# Fitting a nanobody to sporulation initiation phosphotransferase F

Near the end of a helix in sporulation initiation phosphotransferase F sits a lysine that offers a binder three things: a positive charge, a greasy stalk and exposed backbone. Beside it lies a patch of isoleucines, and together they form the site for the nanobody examined here. All structures and binding outcomes below are computed, not measured.

Target sequence: MKKAKLLIIDDEQELVTTLAERLNLRGYDANGVTSFSEAITFIKQIPDVIILDIGLQDTDGLEVLKRIKEINPSIQVIMLSGYGDNERINKSLQNGAFDYLIKPVDIEELVSKINSAKLKKEEME

Starting nanobody: QLQLVESGGGLVQAGGSMRLSCAASRNIDDYFMGWHRQAPGKQRELVAKILGLSINYADSVKGRFTISRDNTKNTVYLQMNSLKVEDTAVYYCAATDVLTWDEYWGQGTQVTVSS

Numbering is sequential along each chain, with no antibody scheme applied. In the starting model, that lysine, target Lys44, meets the binder's CDR1 and CDR2 loops. CDR3 lies against target Ser37, Ile40 and a second helix bearing Arg67, Glu70 and Ile71.

Every replacement is in the binder. Each variant is built on, and compared with, the best design so far, called the reference.

## Leu51Phe+Val98Met

Binder Leu51, in CDR2, rests against target Lys44 and Ile71, while Val98, in CDR3, touches target Ile40. The variant is predicted to bind far more tightly and becomes the reference.

Both positions keep their partners, with Phe51 adding target Ile40 and Met98 adding target Ile71. Fuller coverage of the hydrophobic patch probably helps, though this pair alone cannot assign the credit.

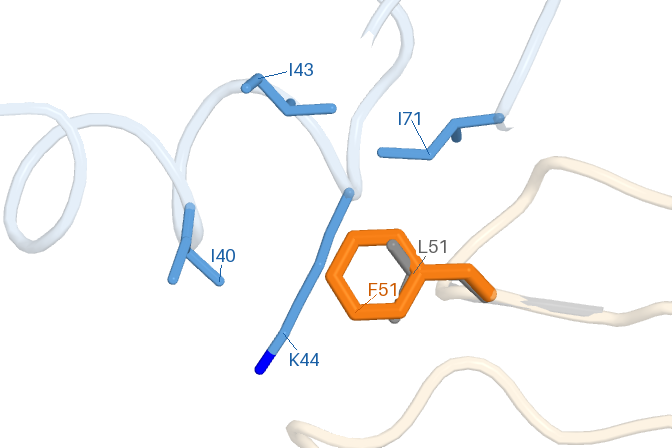
Leu51Phe, with the old side chain gray, the new one orange, and target Ile40, Ile43, Lys44 and Ile71 blue. Here and below, any dashes link polar atoms that lie close in one sampled model; the text follows the consensus of the predictions, so the two can differ.

## Asp29Asn+Gly52His

In the reference, Asp29 of CDR1 forms a salt bridge with target Lys44, which Gly52 of CDR2 only grazes. The calculation strongly disfavors this pair.

No reliable bound arrangement emerges. Losing a negative charge, adding bulk beside the lysine, or both could be responsible.

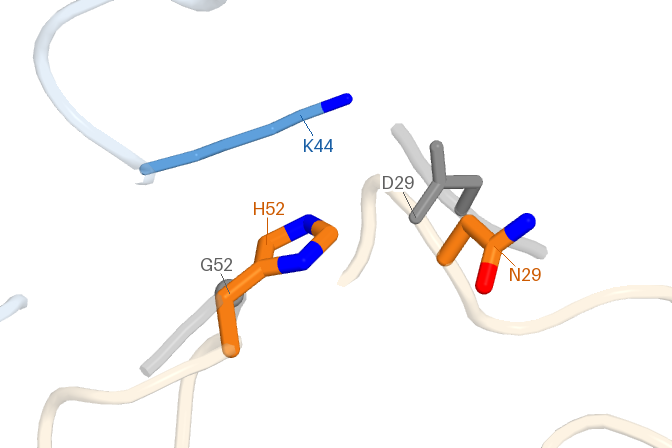
Asp29Asn+Gly52His beside target Lys44.

## Met98Val

Binder Met98 touches target Ile40 and Ile71, and this replacement restores the starting valine. Predicted affinity is higher, and the reference is updated.

Val98 contacts target Phe36 and Ile40, where a compact side chain may fit more easily. Only Leu51Phe now differs from the start, so it accounts for the large predicted gain.

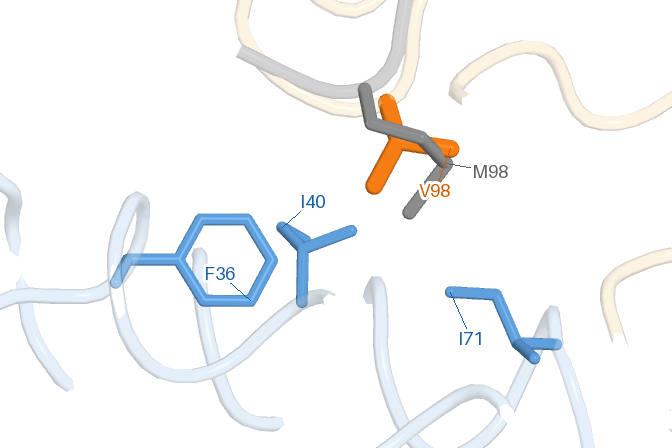
Met98Val with target Phe36, Ile40 and Ile71.

## Phe32Ile+Phe51Ala

Two binder rings are replaced: Phe32 of CDR1, which lies on target Glu70 and Ile71, and Phe51, which lies on target Lys44 and Ile71. The variant comes out far behind in the prediction.

The model cannot place it confidently. Alanine would plausibly leave a hollow over the hydrophobic patch, but the two effects are not separated here.

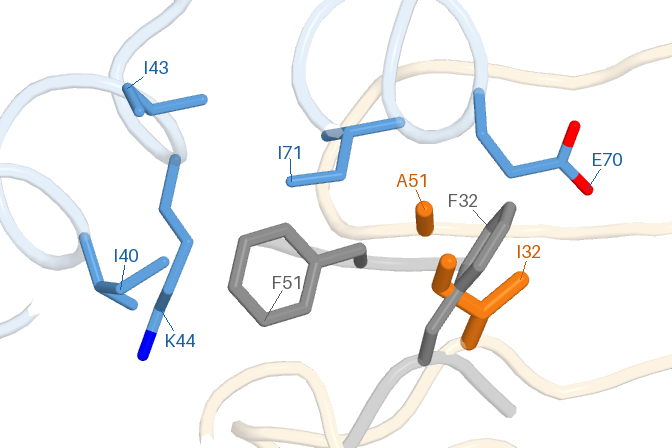
Phe32Ile+Phe51Ala with target Ile40, Ile43, Lys44, Glu70 and Ile71.

## Gly52Asp+Leu53Tyr

Binder Gly52 skims target Lys44. Its neighbor Leu53 makes a backbone-to-backbone hydrogen bond with that lysine and leans on target Gln45 and Ile46. This variant is expected to be a much weaker binder.

Its position on the target is uncertain. Although aspartate could attract lysine, either larger side chain might crowd the closely paired backbones.

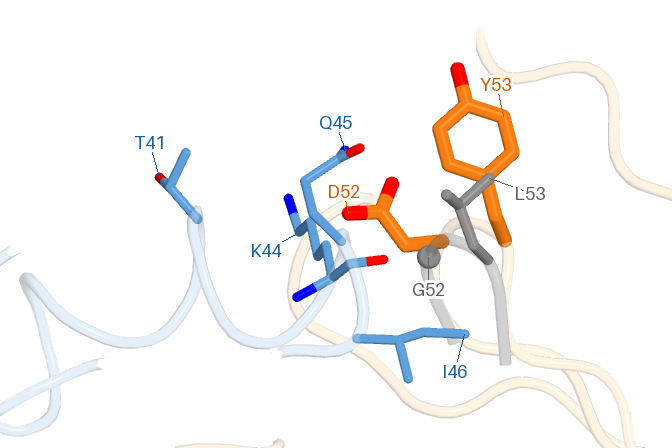
Gly52Asp+Leu53Tyr laid onto the reference pose, with target Thr41, Lys44, Gln45 and Ile46.

## Leu53Met+Thr100Leu

The side chain of binder Leu53 contacts target Gln45 and Ile46, while Thr100 of CDR3 hardly reaches target Arg67. The pair is predicted to bind more weakly.

Met53 keeps the backbone hydrogen bond and target Ile46 but loses target Gln45, and binder Leu100 remains peripheral. Poorer packing or an unburied leucine could explain the drop.

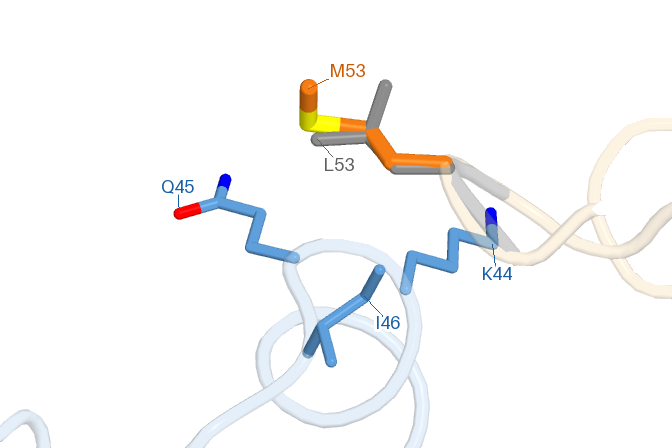
Leu53Met against target Lys44, Gln45 and Ile46.

## Asn56Ile

Asn56, in CDR2, makes only glancing contact with target Ile71 in the reference. Predicted affinity is about the same, so the reference stands.

Ile56 just brushes target Ile71 and Pro73, perhaps burying too little surface to matter. Binder Ser54 gains contact with target Ile46 and a hydrogen bond to the backbone of target Ile71, without evident benefit.

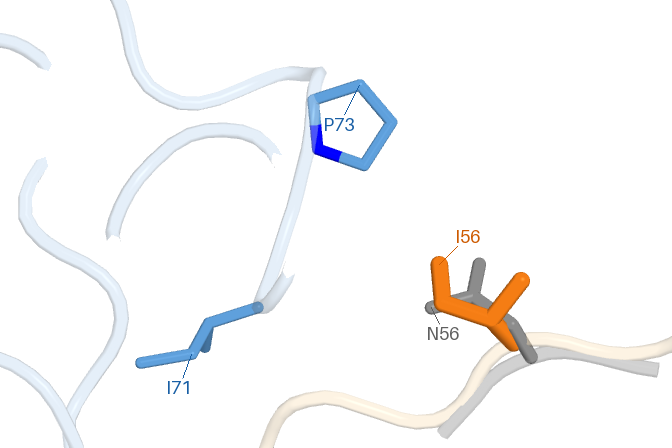
Asn56Ile near target Ile71 and Pro73.

## Phe32Leu

Binder Phe32 spans target Glu70 and Ile71. Leucine is favored by the calculation and is carried forward.

Leu32 keeps only target Ile71. Meanwhile, binder Phe51 reaches target Ile43, and binder Ser54 engages target Ile46 and the Ile71 backbone. A smaller hydrophobic side chain may sit more comfortably against this helix than a ring does.

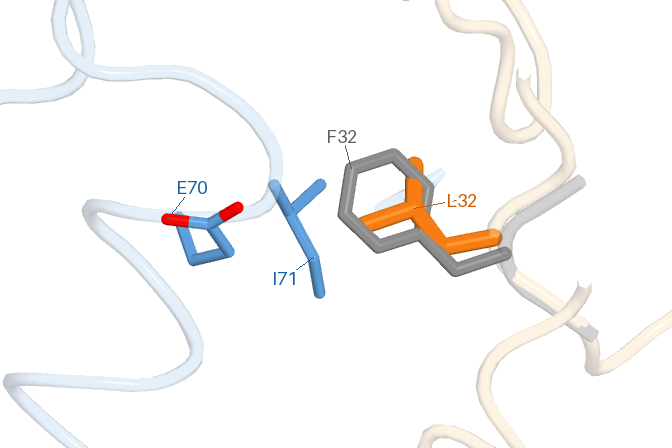
Phe32Leu beside target Glu70 and Ile71.

## Phe51Asn

Binder Phe51 now nestles among target Ile40, Ile43, Lys44 and Ile71. With asparagine there, predicted affinity is far lower.

No dependable pose is found. A small polar amide is probably a poor substitute for a ring among three isoleucines and a lysine's stalk.

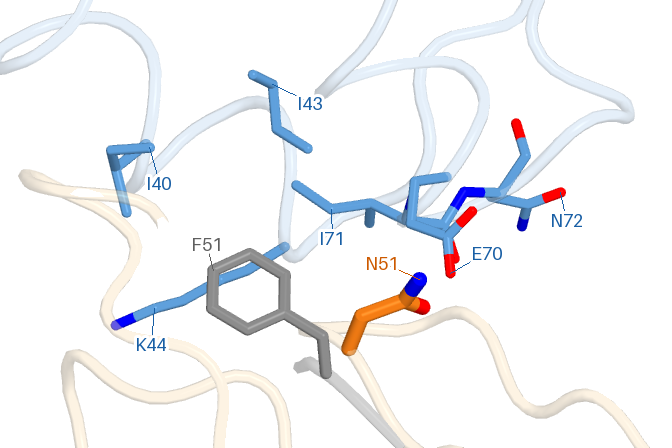
Phe51Asn overlaid on the reference pose, with target residues including Ile40, Ile43, Lys44 and Ile71.

## Gly52Leu

Binder Gly52, which has no side chain, scarcely meets target Lys44. The leucine variant is predicted to bind much more weakly.

Leu52 does press against the lysine, but binder Leu53 loses its backbone hydrogen bond to it. Binder Leu32 and Phe51 also lose target Ile71 and Ile43, respectively. The added bulk seems to wedge the surfaces apart.

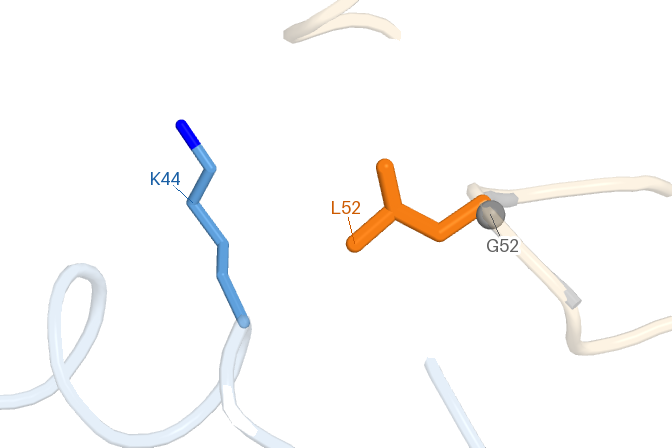
Gly52Leu at target Lys44, with the reference binder laid onto the variant's pose.

## Leu32Ile

Binder Leu32, resting on target Ile71, is exchanged for its isomer. The two come out roughly level in the prediction, and leucine stays.

Ile32 holds the same contact, although those that binder Phe51 and Ser54 gained with leucine disappear. Those extra contacts therefore may not explain leucine's advantage over phenylalanine, and moderate size may matter more.

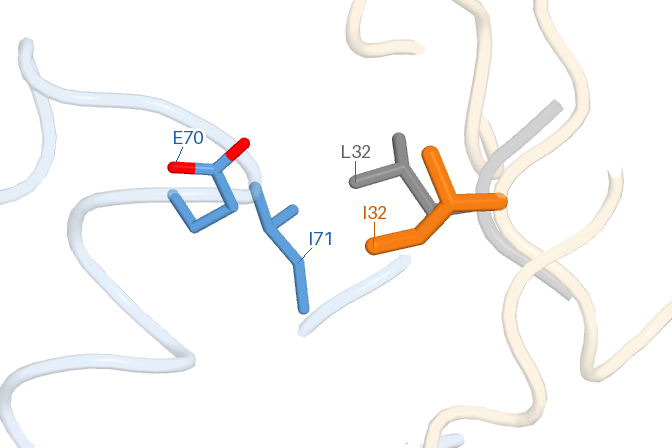
Leu32Ile with target Glu70 and Ile71.

## Asn56Ile alongside Leu32

With Leu32 in the reference, binder Asn56 lies at the fringe of target Ile71, Asn72 and Pro73. This time isoleucine comes out ahead in the prediction and joins the reference.

Ile56 now settles against the nonpolar ring of target Pro73, which it only brushed before. The two backgrounds differ only at binder position 32, suggesting that one loop influences how well another can pack.

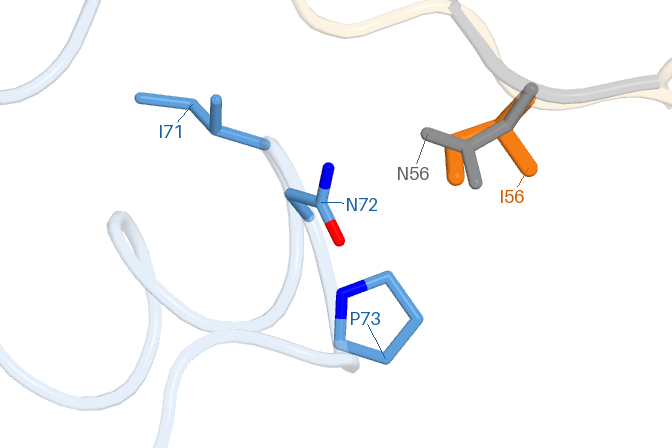
Asn56Ile with target Ile71, Asn72 and Pro73.

## Asp30Arg

Asp30 of CDR1 forms a salt bridge with target Lys44. Reversing its charge is strongly disfavored by the calculation.

The variant has no trustworthy docked structure. The likely cause is that arginine removes an attraction and puts a bulky positive group near the lysine.

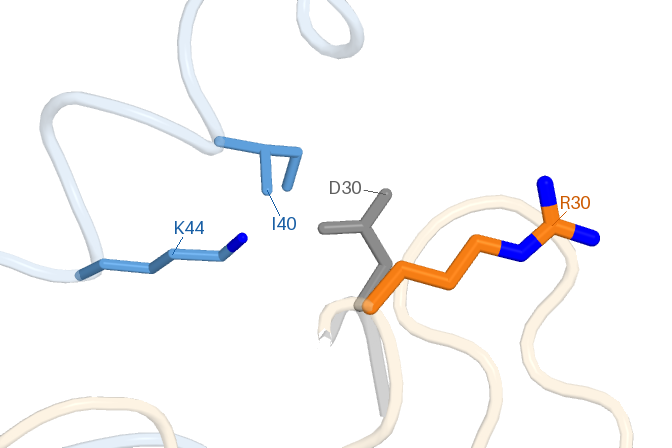
Asp30Arg superimposed on the reference pose, with target Ile40 and Lys44.

## Thr96Glu

Thr96, in CDR3, has no consistent contact with the target. The glutamate variant is expected to be a far weaker binder.

Glu96 forms a salt bridge with target Arg67 but also sits close to the like charge of target Glu70. Contacts shift elsewhere too: binder Leu99 loses its backbone hydrogen bond to target Arg67, and binder Trp101 leaves target Glu70. Repulsion and rearrangement probably outweigh the new ion pair.

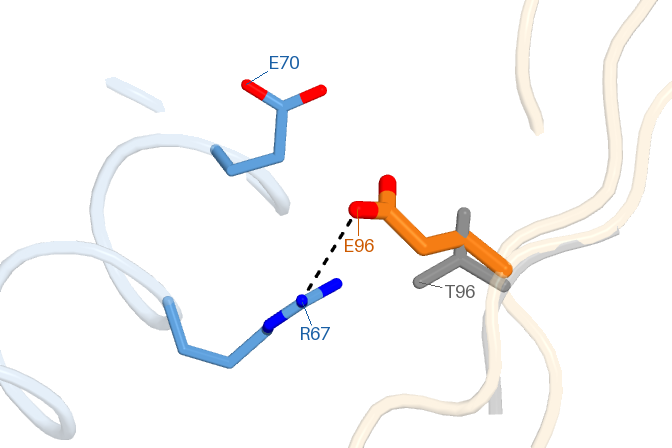
Thr96Glu with target Arg67 and Glu70.

## Gly52Met

Binder Gly52, in faint contact with target Lys44, is replaced by flexible methionine. Predicted affinity is much lower.

Met52 lies against the lysine, but binder Asp29 loses its backbone hydrogen bond there. Binder Leu32 and Phe51 part from target Ile71 and Ile40, respectively. As with leucine, there appears to be too little room.

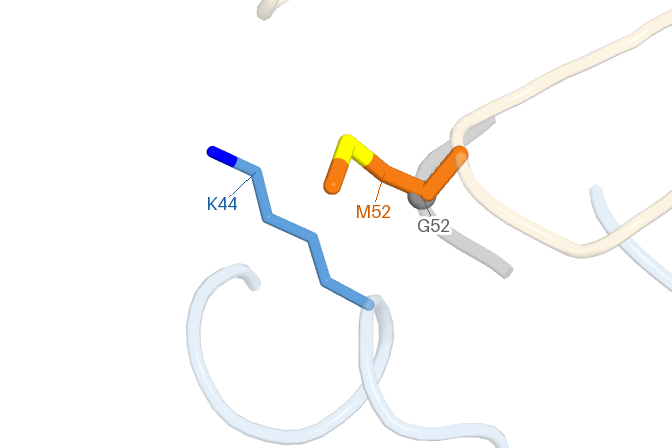
Gly52Met next to target Lys44.

## Ser54Leu

Ser54 of CDR2 touches target Ile46 and Asn72, and hydrogen bonds to both target Asn72 and the Ile71 backbone. The variant falls far behind in the prediction.

Leu54 keeps the packing but makes neither hydrogen bond. This spot apparently calls for a small polar group more than extra hydrophobic surface.

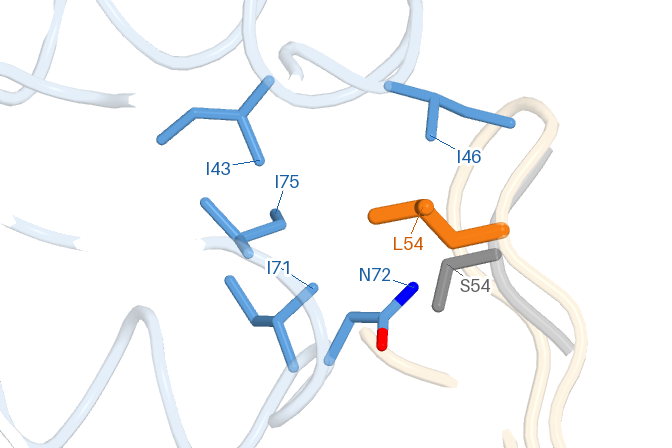
Ser54Leu among target Ile43, Ile46, Ile71, Asn72 and Ile75.

## Leu99Ala

Leu99 of CDR3 contacts target Ser37 and Ile40 and makes a backbone hydrogen bond to target Arg67. Predicted binding is essentially unchanged, and the reference keeps leucine.

Ala99 loses the packing but retains the hydrogen bond, while binder Val98 picks up target Phe36 and Ile71. Either the leucine side chain contributes little or its neighbor compensates.

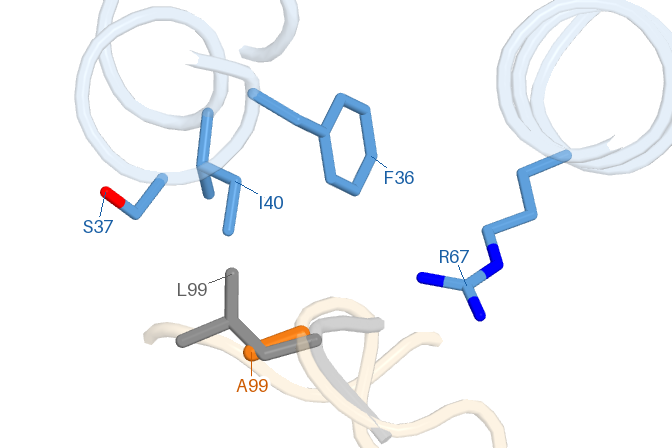
Leu99Ala with target Phe36, Ser37, Ile40 and Arg67.

## Phe51Val

Binder Phe51, which covers target Ile40, Ile43, Lys44 and Ile71, gives way to a smaller hydrophobic residue. The variant is predicted to bind far more weakly.

The calculation finds no convincing placement. Taken with the other replacements here, this suggests that the position needs reach and breadth as well as nonpolar character.

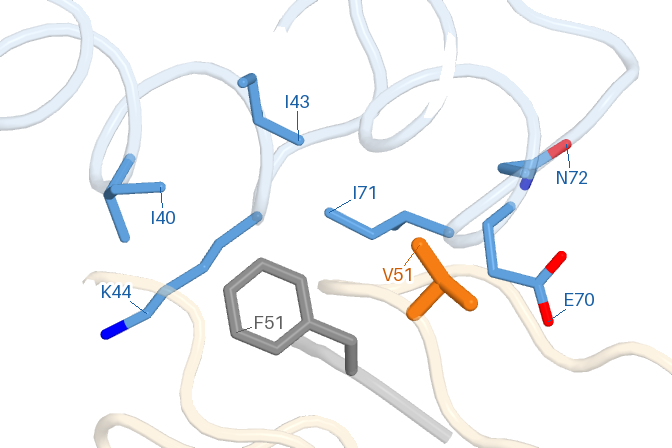
Phe51Val laid onto the reference pose, with target residues including Ile40, Ile43, Lys44 and Ile71.

## Phe32Leu+Leu51Phe+Asn56Ile

The best design of the series carries these three replacements. It is predicted to bind far more tightly than the start, and its interface is modelled with confidence.

Final sequence: QLQLVESGGGLVQAGGSMRLSCAASRNIDDYLMGWHRQAPGKQRELVAKIFGLSIIYADSVKGRFTISRDNTKNTVYLQMNSLKVEDTAVYYCAATDVLTWDEYWGQGTQVTVSS

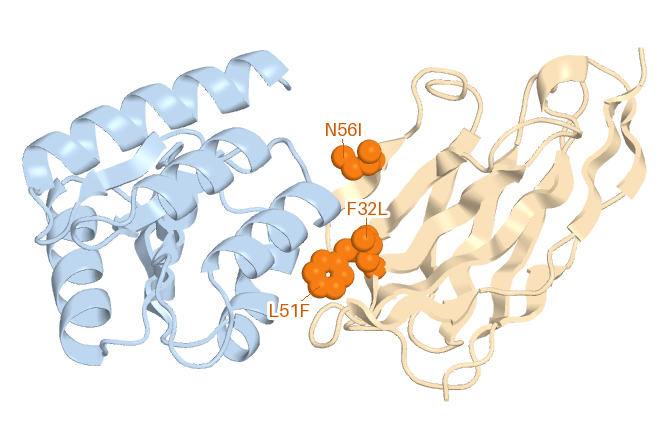
The whole final complex, with the target pale blue, the binder pale orange, and the side chains from Phe32Leu+Leu51Phe+Asn56Ile as orange spheres.

## What this target wants from a binder

The predictions favor a broad hydrophobic side chain at binder position 51, with phenylalanine the best tried, covering target Ile40, Ile43, Lys44 and Ile71. Around it they prefer more modest nonpolar residues in the binder: leucine or isoleucine at 32, valine over methionine at 98, and isoleucine at 56 when it can rest on target Pro73. Binder position 99 accepts leucine or alanine, both of which keep the backbone hydrogen bond.

They also favor preserving the polar contacts. That means aspartate at binder position 30 to pair with target Lys44, the backbone bond from binder Leu53 to the same lysine, and serine at binder position 54 for target Ile71 and Asn72. Glycine at binder position 52 appears to allow this close approach.

The calculations argue against shrinking binder position 51, adding bulk at 52, trading the hydroxyl at 54 for a greasy group, and placing positive charge at 30 or negative charge near target Glu70. On this surface, a new contact is predicted to be a poor bargain when it dislodges several that already hold the loops in place.